# A nanobody against a YwqK family antitoxin

A tyrosine in one of the target's loops stood out at this site, with the starting nanobody's CDR3 gathered around its ring and hydrogen-bonded to it. The target was a YwqK family antitoxin from a Flavobacteriaceae bacterium, possibly a single domain of it. All structures and outcomes here were computed, and none was confirmed by experiment.

Target sequence: MGKKEGDFIGYFSNGDHNFIFQFTDGEYNGTNKIWTKNGILIEESNFKNGYEDGAQKRWYNNGKVKSNYIIKNNRRYGLLGTQNCVNVSKKSGYL

Starting nanobody: DVQLVESGGGLVQAGGSLRVSCAASGRTDDTDAMGWFRQAPGKEREFVAAIHLIIEYTYYADSVKGRFTISRDSAKNTVYLQMNSLKPEDTAVYYCAAGDTFLIFRKPRPEEYDYWGQGTQVTVSS

Co-folded model of the target and the binder:
């Protein structure tokens, strides 16, 4: 009853998607997407059982990349799959 | 980097209200979520409320739903927590946190936030 399951979707008043989040048993599981009112995608993130897993992409409102990394086995890798043990890659965008 | 400064804590009678603030400075466009956690003496730090700074959706711990409201003033880079109908069990140090994680539809974990304030004491007397 209180556990989210499946897609959780929000819309702007014009009918365009505001966000899509995916859940299993109340935890993020699957792909999340967030758009601005002007249709700019600002997040596409992937989760498995409540933790980041796979490609993680975020953009500023102007469309420039804010961050782009991959999580594999709870470790962060940059765009080329290089492991990064410091927090810099969490906030860095990759071109 | 982002710096967070809480203010507005104090002593208040049970049933009363208090508003705490968190002013953010520095590279604030690198953060997309802000929230509040609290820690009472002898207890673990627990989640209170969060807001997504871009889509402005909010999430609350069950213990504060209907009593607390998180809100934002984008012009001042400030997030507020309005606390109404306060109870002695709300007594705690309240911490502001910020990060780039958008996990607002379930209870956020502290490790999902990169930046933390120093905290502001809220004491609710009977």
């Amino acid at each position: 009853m209180g556990k989210k399951e499946g897609d959780f979707i929000g819309y702007f008043s014009n009918g365009d998607h505001n966000f899509i989040f995916q859940f299993t048993d109340g935890e993020y599981n699957g792909t999340n997407k967030i758009w601005t009112k002007n249709g700019i995608l600002i997040e596409e993130s992937n989760f498995k059982n409540g933790y980041e897993d796979g490609a993680q992409k975020r953009w500023y409102n102007n469309g420039k990349v804010k961050s782009n990394y991959i999580i594999k086995n709870n470790r962060r890798y940059g765009l080329l799959g290089t492991q990064n043990c410091v927090n810099v890659s969490k906030k860095s965008g990759y071109l | 980097d982002v710096q967070l400064v809480e203010s507005g804590g104090g002593l208040v009678q049970a049933g009363g209200s208090l508003r705490v603030s968190c002013a953010a400075s520095g590279r604030t466009d690198d953060t997309d979520a802000m929230g509040w956690f609290r820690q009472a003496p002898g207890k673990e730090r627990e989640f209170v409320a969060a807001i997504h700074l871009i889509i402005e959706y909010t999430y609350y711990a069950d213990s504060v739903k209907g009593r607390f409201t998180i809100s934002r003033d984008s012009a001042k880079n400030t997030v507020y927590l309005q606390m109404n109908s306060l109870k002695p069990e709300d007594t705690a140090v309240y911490y502001c946190a910020a990060g780039d994680t958008f996990l607002i539809f379930r209870k956020p974990r502290p490790e999902e936030y990169d930046y933390w304030g120093q905290g502001t004491q809220v004491t609710v007397s009977s």

Numbering is sequential along each chain, with no antibody scheme applied. Mutations always refer to the nanobody, and each design was built on the running best and compared with it.

## CDR1 and the CDR3 segment beside target Tyr28

The first design was Thr31Val/Ile104Pro. Thr31 had no steady contact, and Ile104 made a backbone hydrogen bond to target Tyr28. Predicted binding was essentially unchanged, so the start remained the running best. Pro104 kept that bond and reached target Phe21, but the pose shifted and the binder's Arg106 lost its salt bridge to target Glu27. Gains and losses may have cancelled.

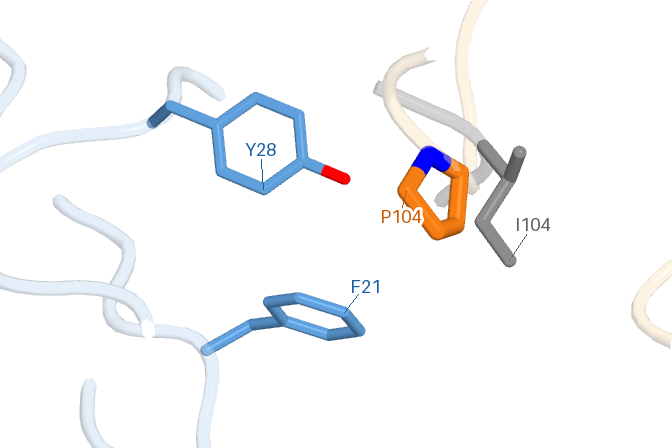
Ile104Pro beside target Phe21 and Tyr28, with the old side chain gray, the new one orange and target residues blue. Only one of the repeated predictions is pictured each time, with dashes for its possible hydrogen bonds; the description keeps to bonds found in a majority of the models.

Asp32Phe/Ile104Pro paired the same proline with a mutation at Asp32, which formed a salt bridge with target Lys66. Predicted binding was much stronger, and this became the running best. In a shifted pose, Phe32 lay against target Ile42 and Asn61, while the binder's Asp30 met Tyr60 and Lys66. Since the proline had brought no gain before, the likelier cause was the phenyl ring covering nonpolar surface that an aspartate could not.

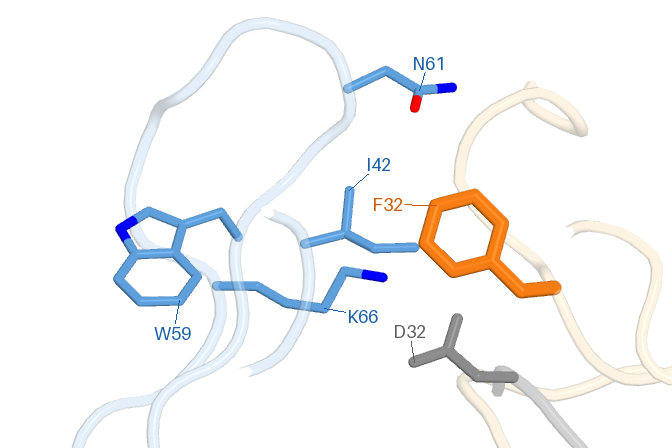
Asp32Phe with target Ile42, Trp59, Asn61 and Lys66.

In Phe32Ser/Ile55Val/Phe105Asn, Phe32 had touched target Ile42 and Asn61, Ile55 had touched Phe19 and Phe21, and Phe105 had rested against Lys4 and Phe23. Predicted affinity was far lower. The nanobody could not be placed reliably. Every mutation removed nonpolar bulk, a plausible cause, although their effects could not be separated.

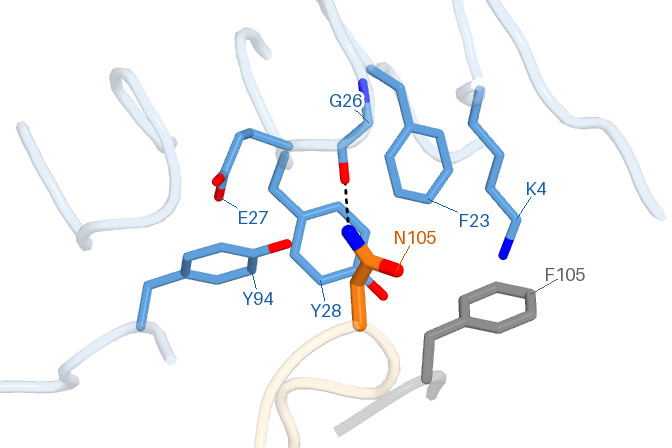
Phe105Asn with target Lys4, Phe23, Glu27, Tyr28 and Tyr94.

## CDR3 and the nonpolar contacts of the other loops

Lys107Glu/Arg109Leu changed residues with no steady target contact in the running best. Predicted binding stayed about the same, and the mutations were not kept. Glu107 made no steady contact either and Leu109 only grazed target Lys90, suggesting that these positions contributed little.

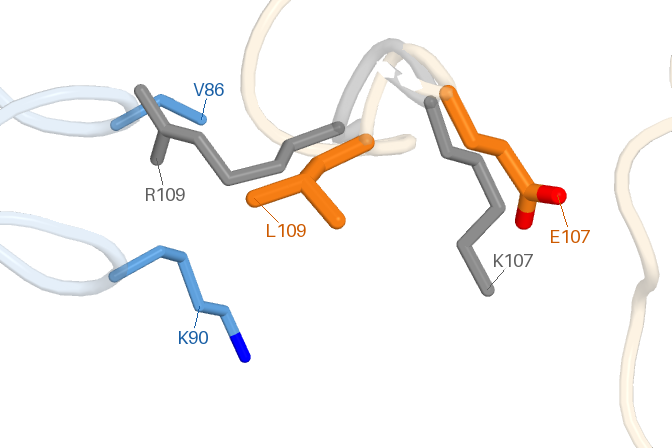
Arg109Leu and Lys107Glu with target Val86 and Lys90.

Leu103Asn/Arg106Leu came next. Leu103 sat against target Tyr28 and Phe47, while Arg106 paired with Glu27 and hydrogen-bonded to the Gly50 backbone. The result was much weaker predicted binding, without a dependable pose. A polar amide probably suited the aromatic rings poorly, and leucine could supply neither the charge nor the hydrogen bonding of arginine.

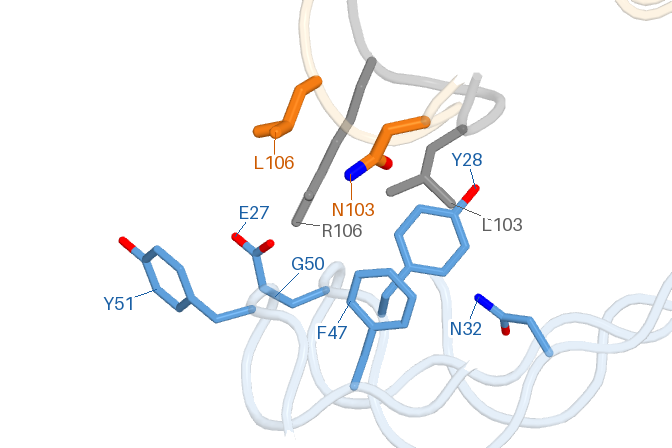
Arg106Leu and Leu103Asn laid onto the earlier design's pose, with target Glu27, Tyr28, Phe47 and Gly50.

Phe32Tyr/Ile54Phe/Phe105Tyr enlarged the side chains touching target Ile42 and Asn61 (Phe32), Ile34 and Ile42 (Ile54), and Lys4 and Phe23 (Phe105). Predicted binding was sharply reduced. No reliable complex emerged to show why, though crowding or a buried hydroxyl was possible.

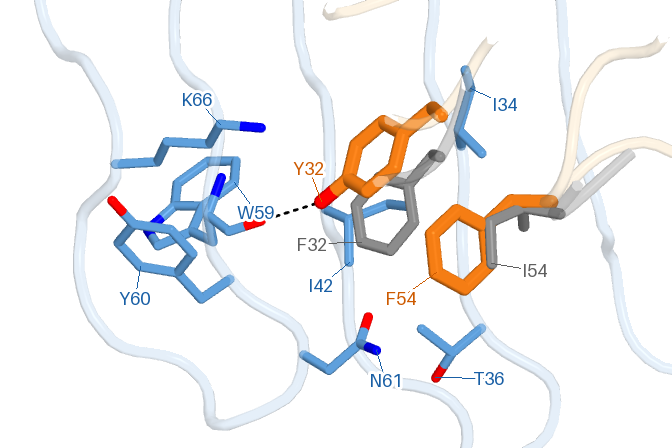
Ile54Phe and Phe32Tyr with target Ile34, Ile42, Tyr60, Asn61 and Lys66.

## The charged patch around target Arg58

Asp29Tyr/Asp100Gly/Thr101Arg altered both CDR1 and CDR3. Asp29 made a backbone hydrogen bond to target Asn61, Asp100 formed salt bridges with Arg58 and Lys66, and Thr101 only brushed Glu43 and Arg58. Predicted binding improved, giving a new running best. The pose shifted, with Tyr29 lying against target Tyr60 and Asn61 and Arg101 forming salt bridges with Glu43 and Glu52. Gly100 hardly reached Arg58, so the new ring and charge pairs together may have outweighed the loss of the aspartate.

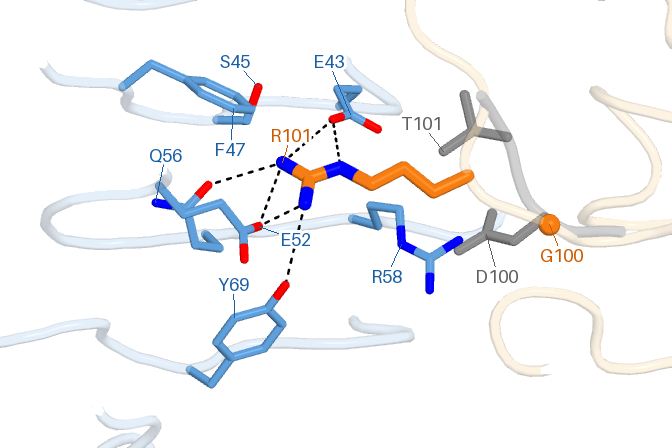
Thr101Arg and Asp100Gly with target Glu43, Ser45, Glu52 and Arg58.

Thr31Val/Gly100Asp changed Thr31, still without a steady contact, and Gly100, with its faint touch on target Arg58. Predicted affinity was higher, and the design took over as the running best. Asp100 regained its salt bridges to target Arg58 and Lys66, and the binder's Phe32 also reached Tyr60. Val31 made no steady contact, so the restored negative charge was the likelier source of the gain.

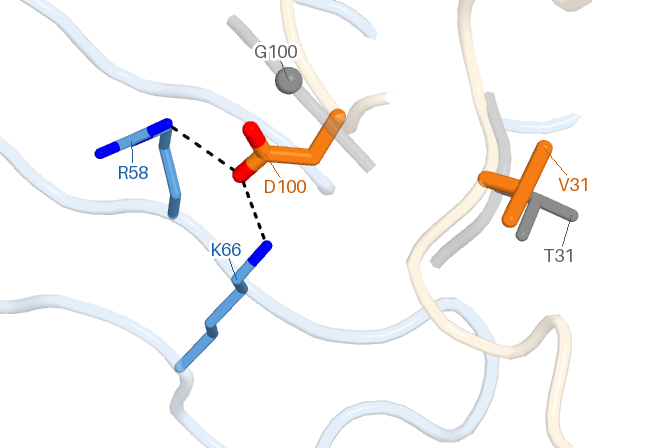
Gly100Asp and Thr31Val with target Arg58 and Lys66.

## Target Glu27 and the neighbouring contacts

Before Phe32His/Arg106Leu, Phe32 covered target Ile42, Tyr60 and Asn61. Arg106 paired with Glu27, lay against Tyr28 and hydrogen-bonded to Ser92 and the Gly50 backbone. Predicted binding was much weaker. His32 kept Ile42 and hydrogen-bonded to Asn61 but lost Tyr60, while Leu106 retained only Tyr28. Losing the arginine's polar network probably mattered, as might the smaller, more polar ring at 32.

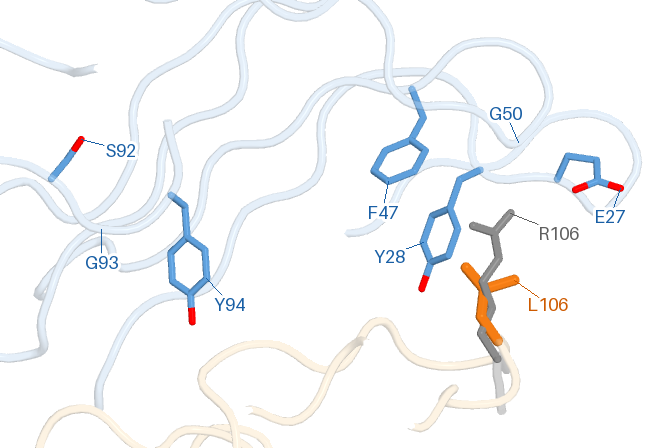
Arg106Leu with target Glu27, Tyr28, Gly50 and Ser92.

Pro104Gly/Arg106Gln replaced the same arginine along with Pro104, which touched target Phe21 and made a backbone hydrogen bond to Tyr28. Predicted affinity dropped steeply, and the placement became uncertain. Neutral glutamine could not form a salt bridge with Glu27, and glycine may have loosened the loop.

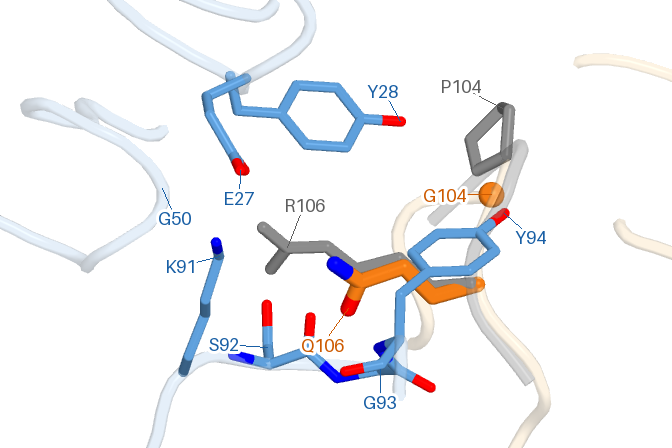
Arg106Gln and Pro104Gly laid onto the earlier design's pose, with target Glu27, Tyr28, Gly50 and Ser92.

In Tyr57His/Asp100Asn/Arg101Gln, Tyr57 had no steady contact, Asp100 paired with target Arg58 and Lys66, and Arg101 paired with Glu43 and Glu52 and hydrogen-bonded to Ser45. Predicted binding was greatly reduced, with no trustworthy pose. The amides could still hydrogen-bond in principle, so the lost charges were the likely problem.

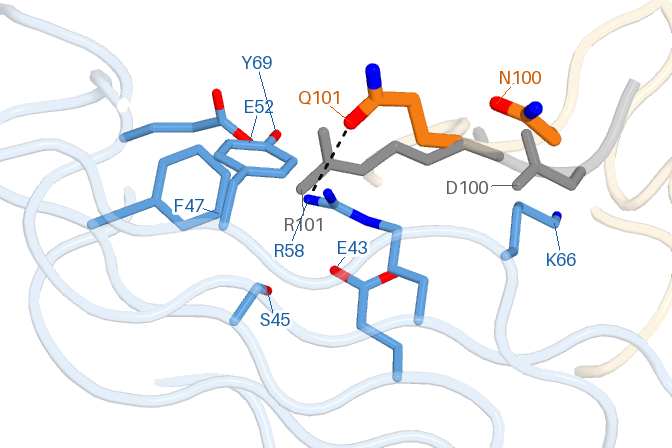
Arg101Gln and Asp100Asn with target Glu43, Ser45, Glu52, Arg58 and Lys66.

## CDR2 and the target's nonpolar strands

His52Tyr/Ile55Leu changed His52, which rested on target Ile34, and Ile55, which spanned Phe19 and Phe21. This design had far lower predicted affinity. The pose shifted, Tyr52 found no steady contact, Leu55 kept only Phe19, and CDR1 lost much of its contact with Tyr60. This surface seemed sensitive to side-chain shape as well as hydrophobicity.

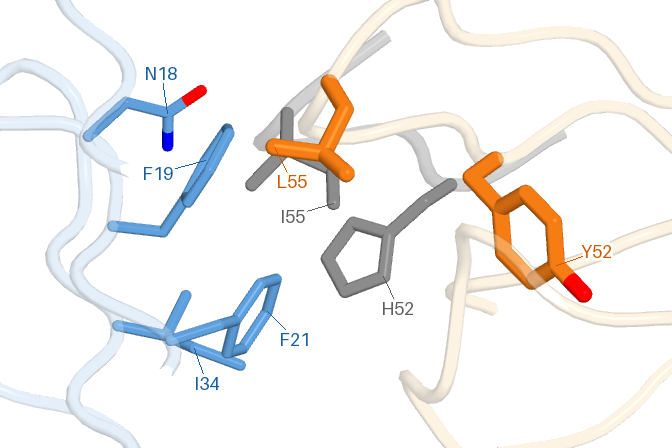
Ile55Leu and His52Tyr with target Asn18, Phe19, Phe21 and Ile34.

Asp30Thr/Ile55Ala changed the same isoleucine together with Asp30, which touched target Tyr60 and formed a salt bridge with Lys66. Predicted binding was much weaker. In a shifted pose, Thr30 and Ala55 made only backbone hydrogen bonds, to target Lys66 and Asn18 respectively. The binder's Tyr57 moved onto Phe19 and Phe21, apparently without making up for the lost charge and packing.

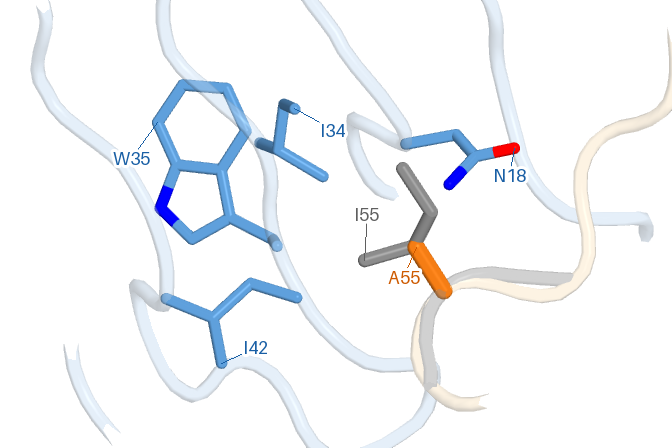
Ile55Ala with target Asn18, Ile34, Trp35 and Ile42, the old binder laid onto the new pose.

## Around target Tyr60 and Lys66

Asp100Tyr/Arg109Pro replaced the partner of target Arg58 and Lys66, along with an arginine lying near the like-charged Lys90. Predicted binding was reduced. Tyr100 still touched Arg58 and Lys66 and hydrogen-bonded to the backbone of Ile42 and Trp59, while Pro109 skimmed Gly93. The missing salt bridges were the likely cost, and the binder's Arg101 also lost its bond to target Ser45.

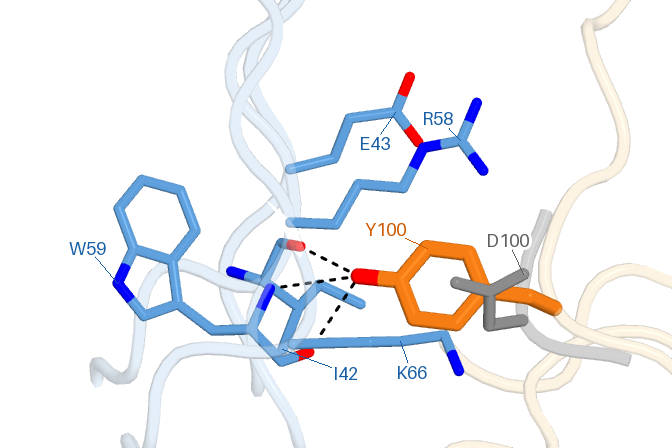
Asp100Tyr with target Ile42, Arg58, Trp59 and Lys66.

In Tyr29Thr/Tyr59Phe, Tyr29 had lain against target Tyr60 and Asn61, backbone bonded to backbone with the latter, and the binder's Tyr59 had no steady contact. Predicted affinity was lower. Thr29 kept only a backbone hydrogen bond to Asn61, Phe59 made no steady contact, and the binder's Asp30 lost its salt bridge to Lys66. The ring at 29 had probably helped to seat CDR1.

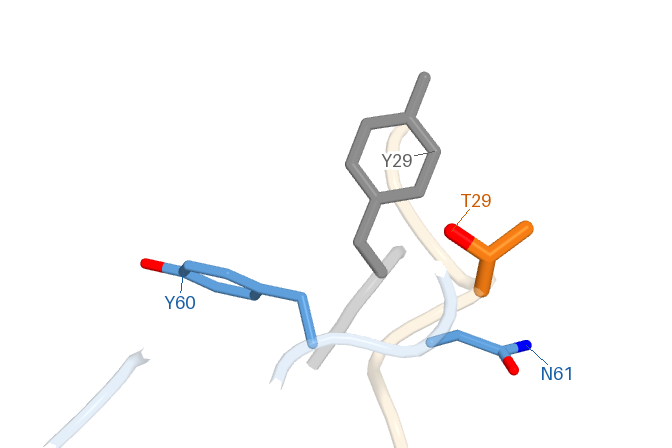
Tyr29Thr with target Tyr60 and Asn61.

Asp100Gln/Phe105Met/Arg109Gln changed the residues paired with target Arg58 and Lys66, resting against Lys4 and Phe23, and lying near Lys90, respectively. Weaker binding was predicted. Met105 preserved the phenylalanine's contacts, and Gln109 reached target Gly93 and Tyr94. Gln100 hydrogen-bonded to Lys66 and the backbone of Ile42 and Trp59, again suggesting that neutral bonds did not replace the salt bridges.

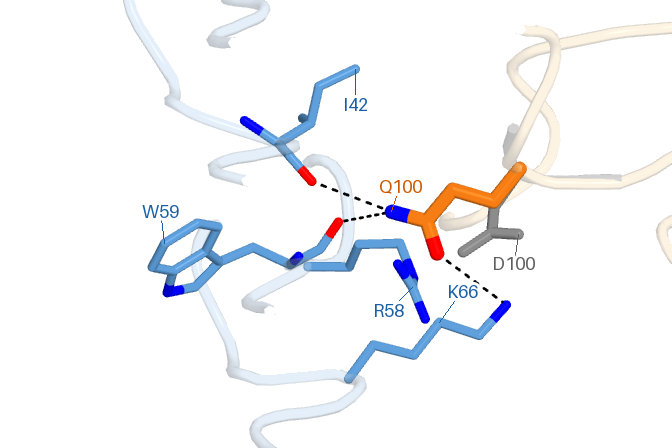
Asp100Gln with target Ile42, Arg58, Trp59 and Lys66.

Tyr29Asp/Phe32Asp returned to their starting residues the CDR1 rings that together covered target Ile42, Tyr60 and Asn61. Predicted binding fell greatly. Asp29 only grazed Tyr60 and Lys66, and Asp32 formed a salt bridge with Lys66 while the binder's Asp30 lost its own. The added acids seemed merely to exchange one charge pair for another while giving up the aromatic packing.

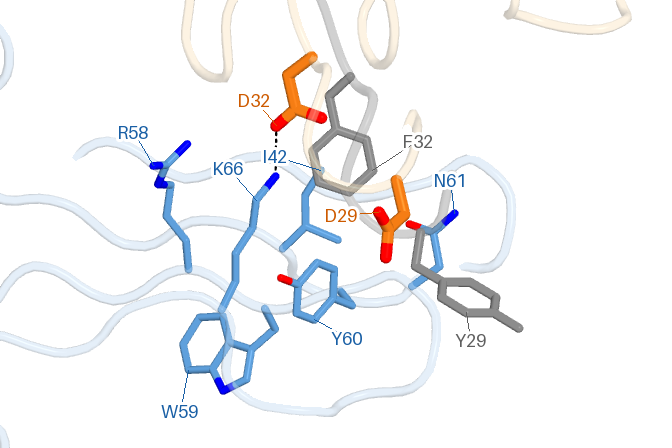
Phe32Asp and Tyr29Asp with target Ile42, Tyr60, Asn61 and Lys66.

## The interface as a whole

The overall best was the design produced by Thr31Val/Gly100Asp, which differed from the start by Asp29Tyr/Thr31Val/Asp32Phe/Thr101Arg/Ile104Pro. Its predicted binding was much stronger than the start's, and its interface was modelled with confidence.

Final nanobody: DVQLVESGGGLVQAGGSLRVSCAASGRTYDVFAMGWFRQAPGKEREFVAAIHLIIEYTYYADSVKGRFTISRDSAKNTVYLQMNSLKPEDTAVYYCAAGDRFLPFRKPRPEEYDYWGQGTQVTVSS

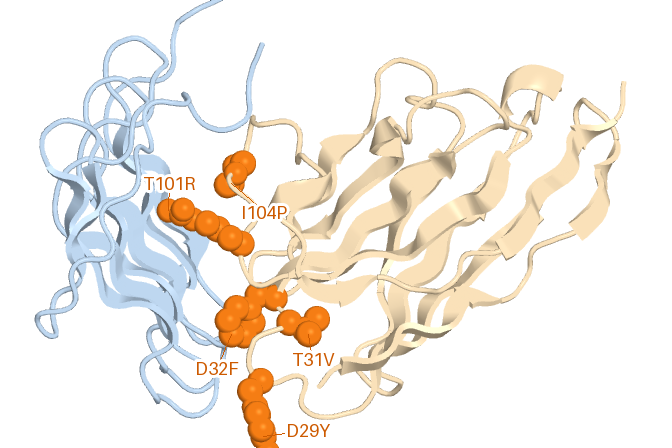
The final complex, with the target pale blue, the nanobody pale orange and side chains differing from the start as orange spheres.

Mutations always came in groups, so the preference at any one position remained an inference. The predictions favored aromatic residues in CDR1, with Tyr29 and Phe32 covering target Ile42, Tyr60 and Asn61. They also favored matched charges: Asp100 against target Arg58 and Lys66, Asp30 against Lys66, Arg101 against Glu43 and Glu52, and Arg106 against Glu27.

The remaining favored contacts depended largely on shape and nonpolar surface. His52, Ile54 and Ile55 fitted target Ile34, Ile42, Phe19 and Phe21, while Leu103, Pro104 and Phe105 fitted Tyr28, Phe47, Phe21 and Phe23. Positions 31, 107 and 109 appeared to matter little. The predictions argued against neutralizing the paired charges, putting small or polar residues in place of the CDR1 rings, and enlarging, shrinking or reshaping the CDR2 contacts.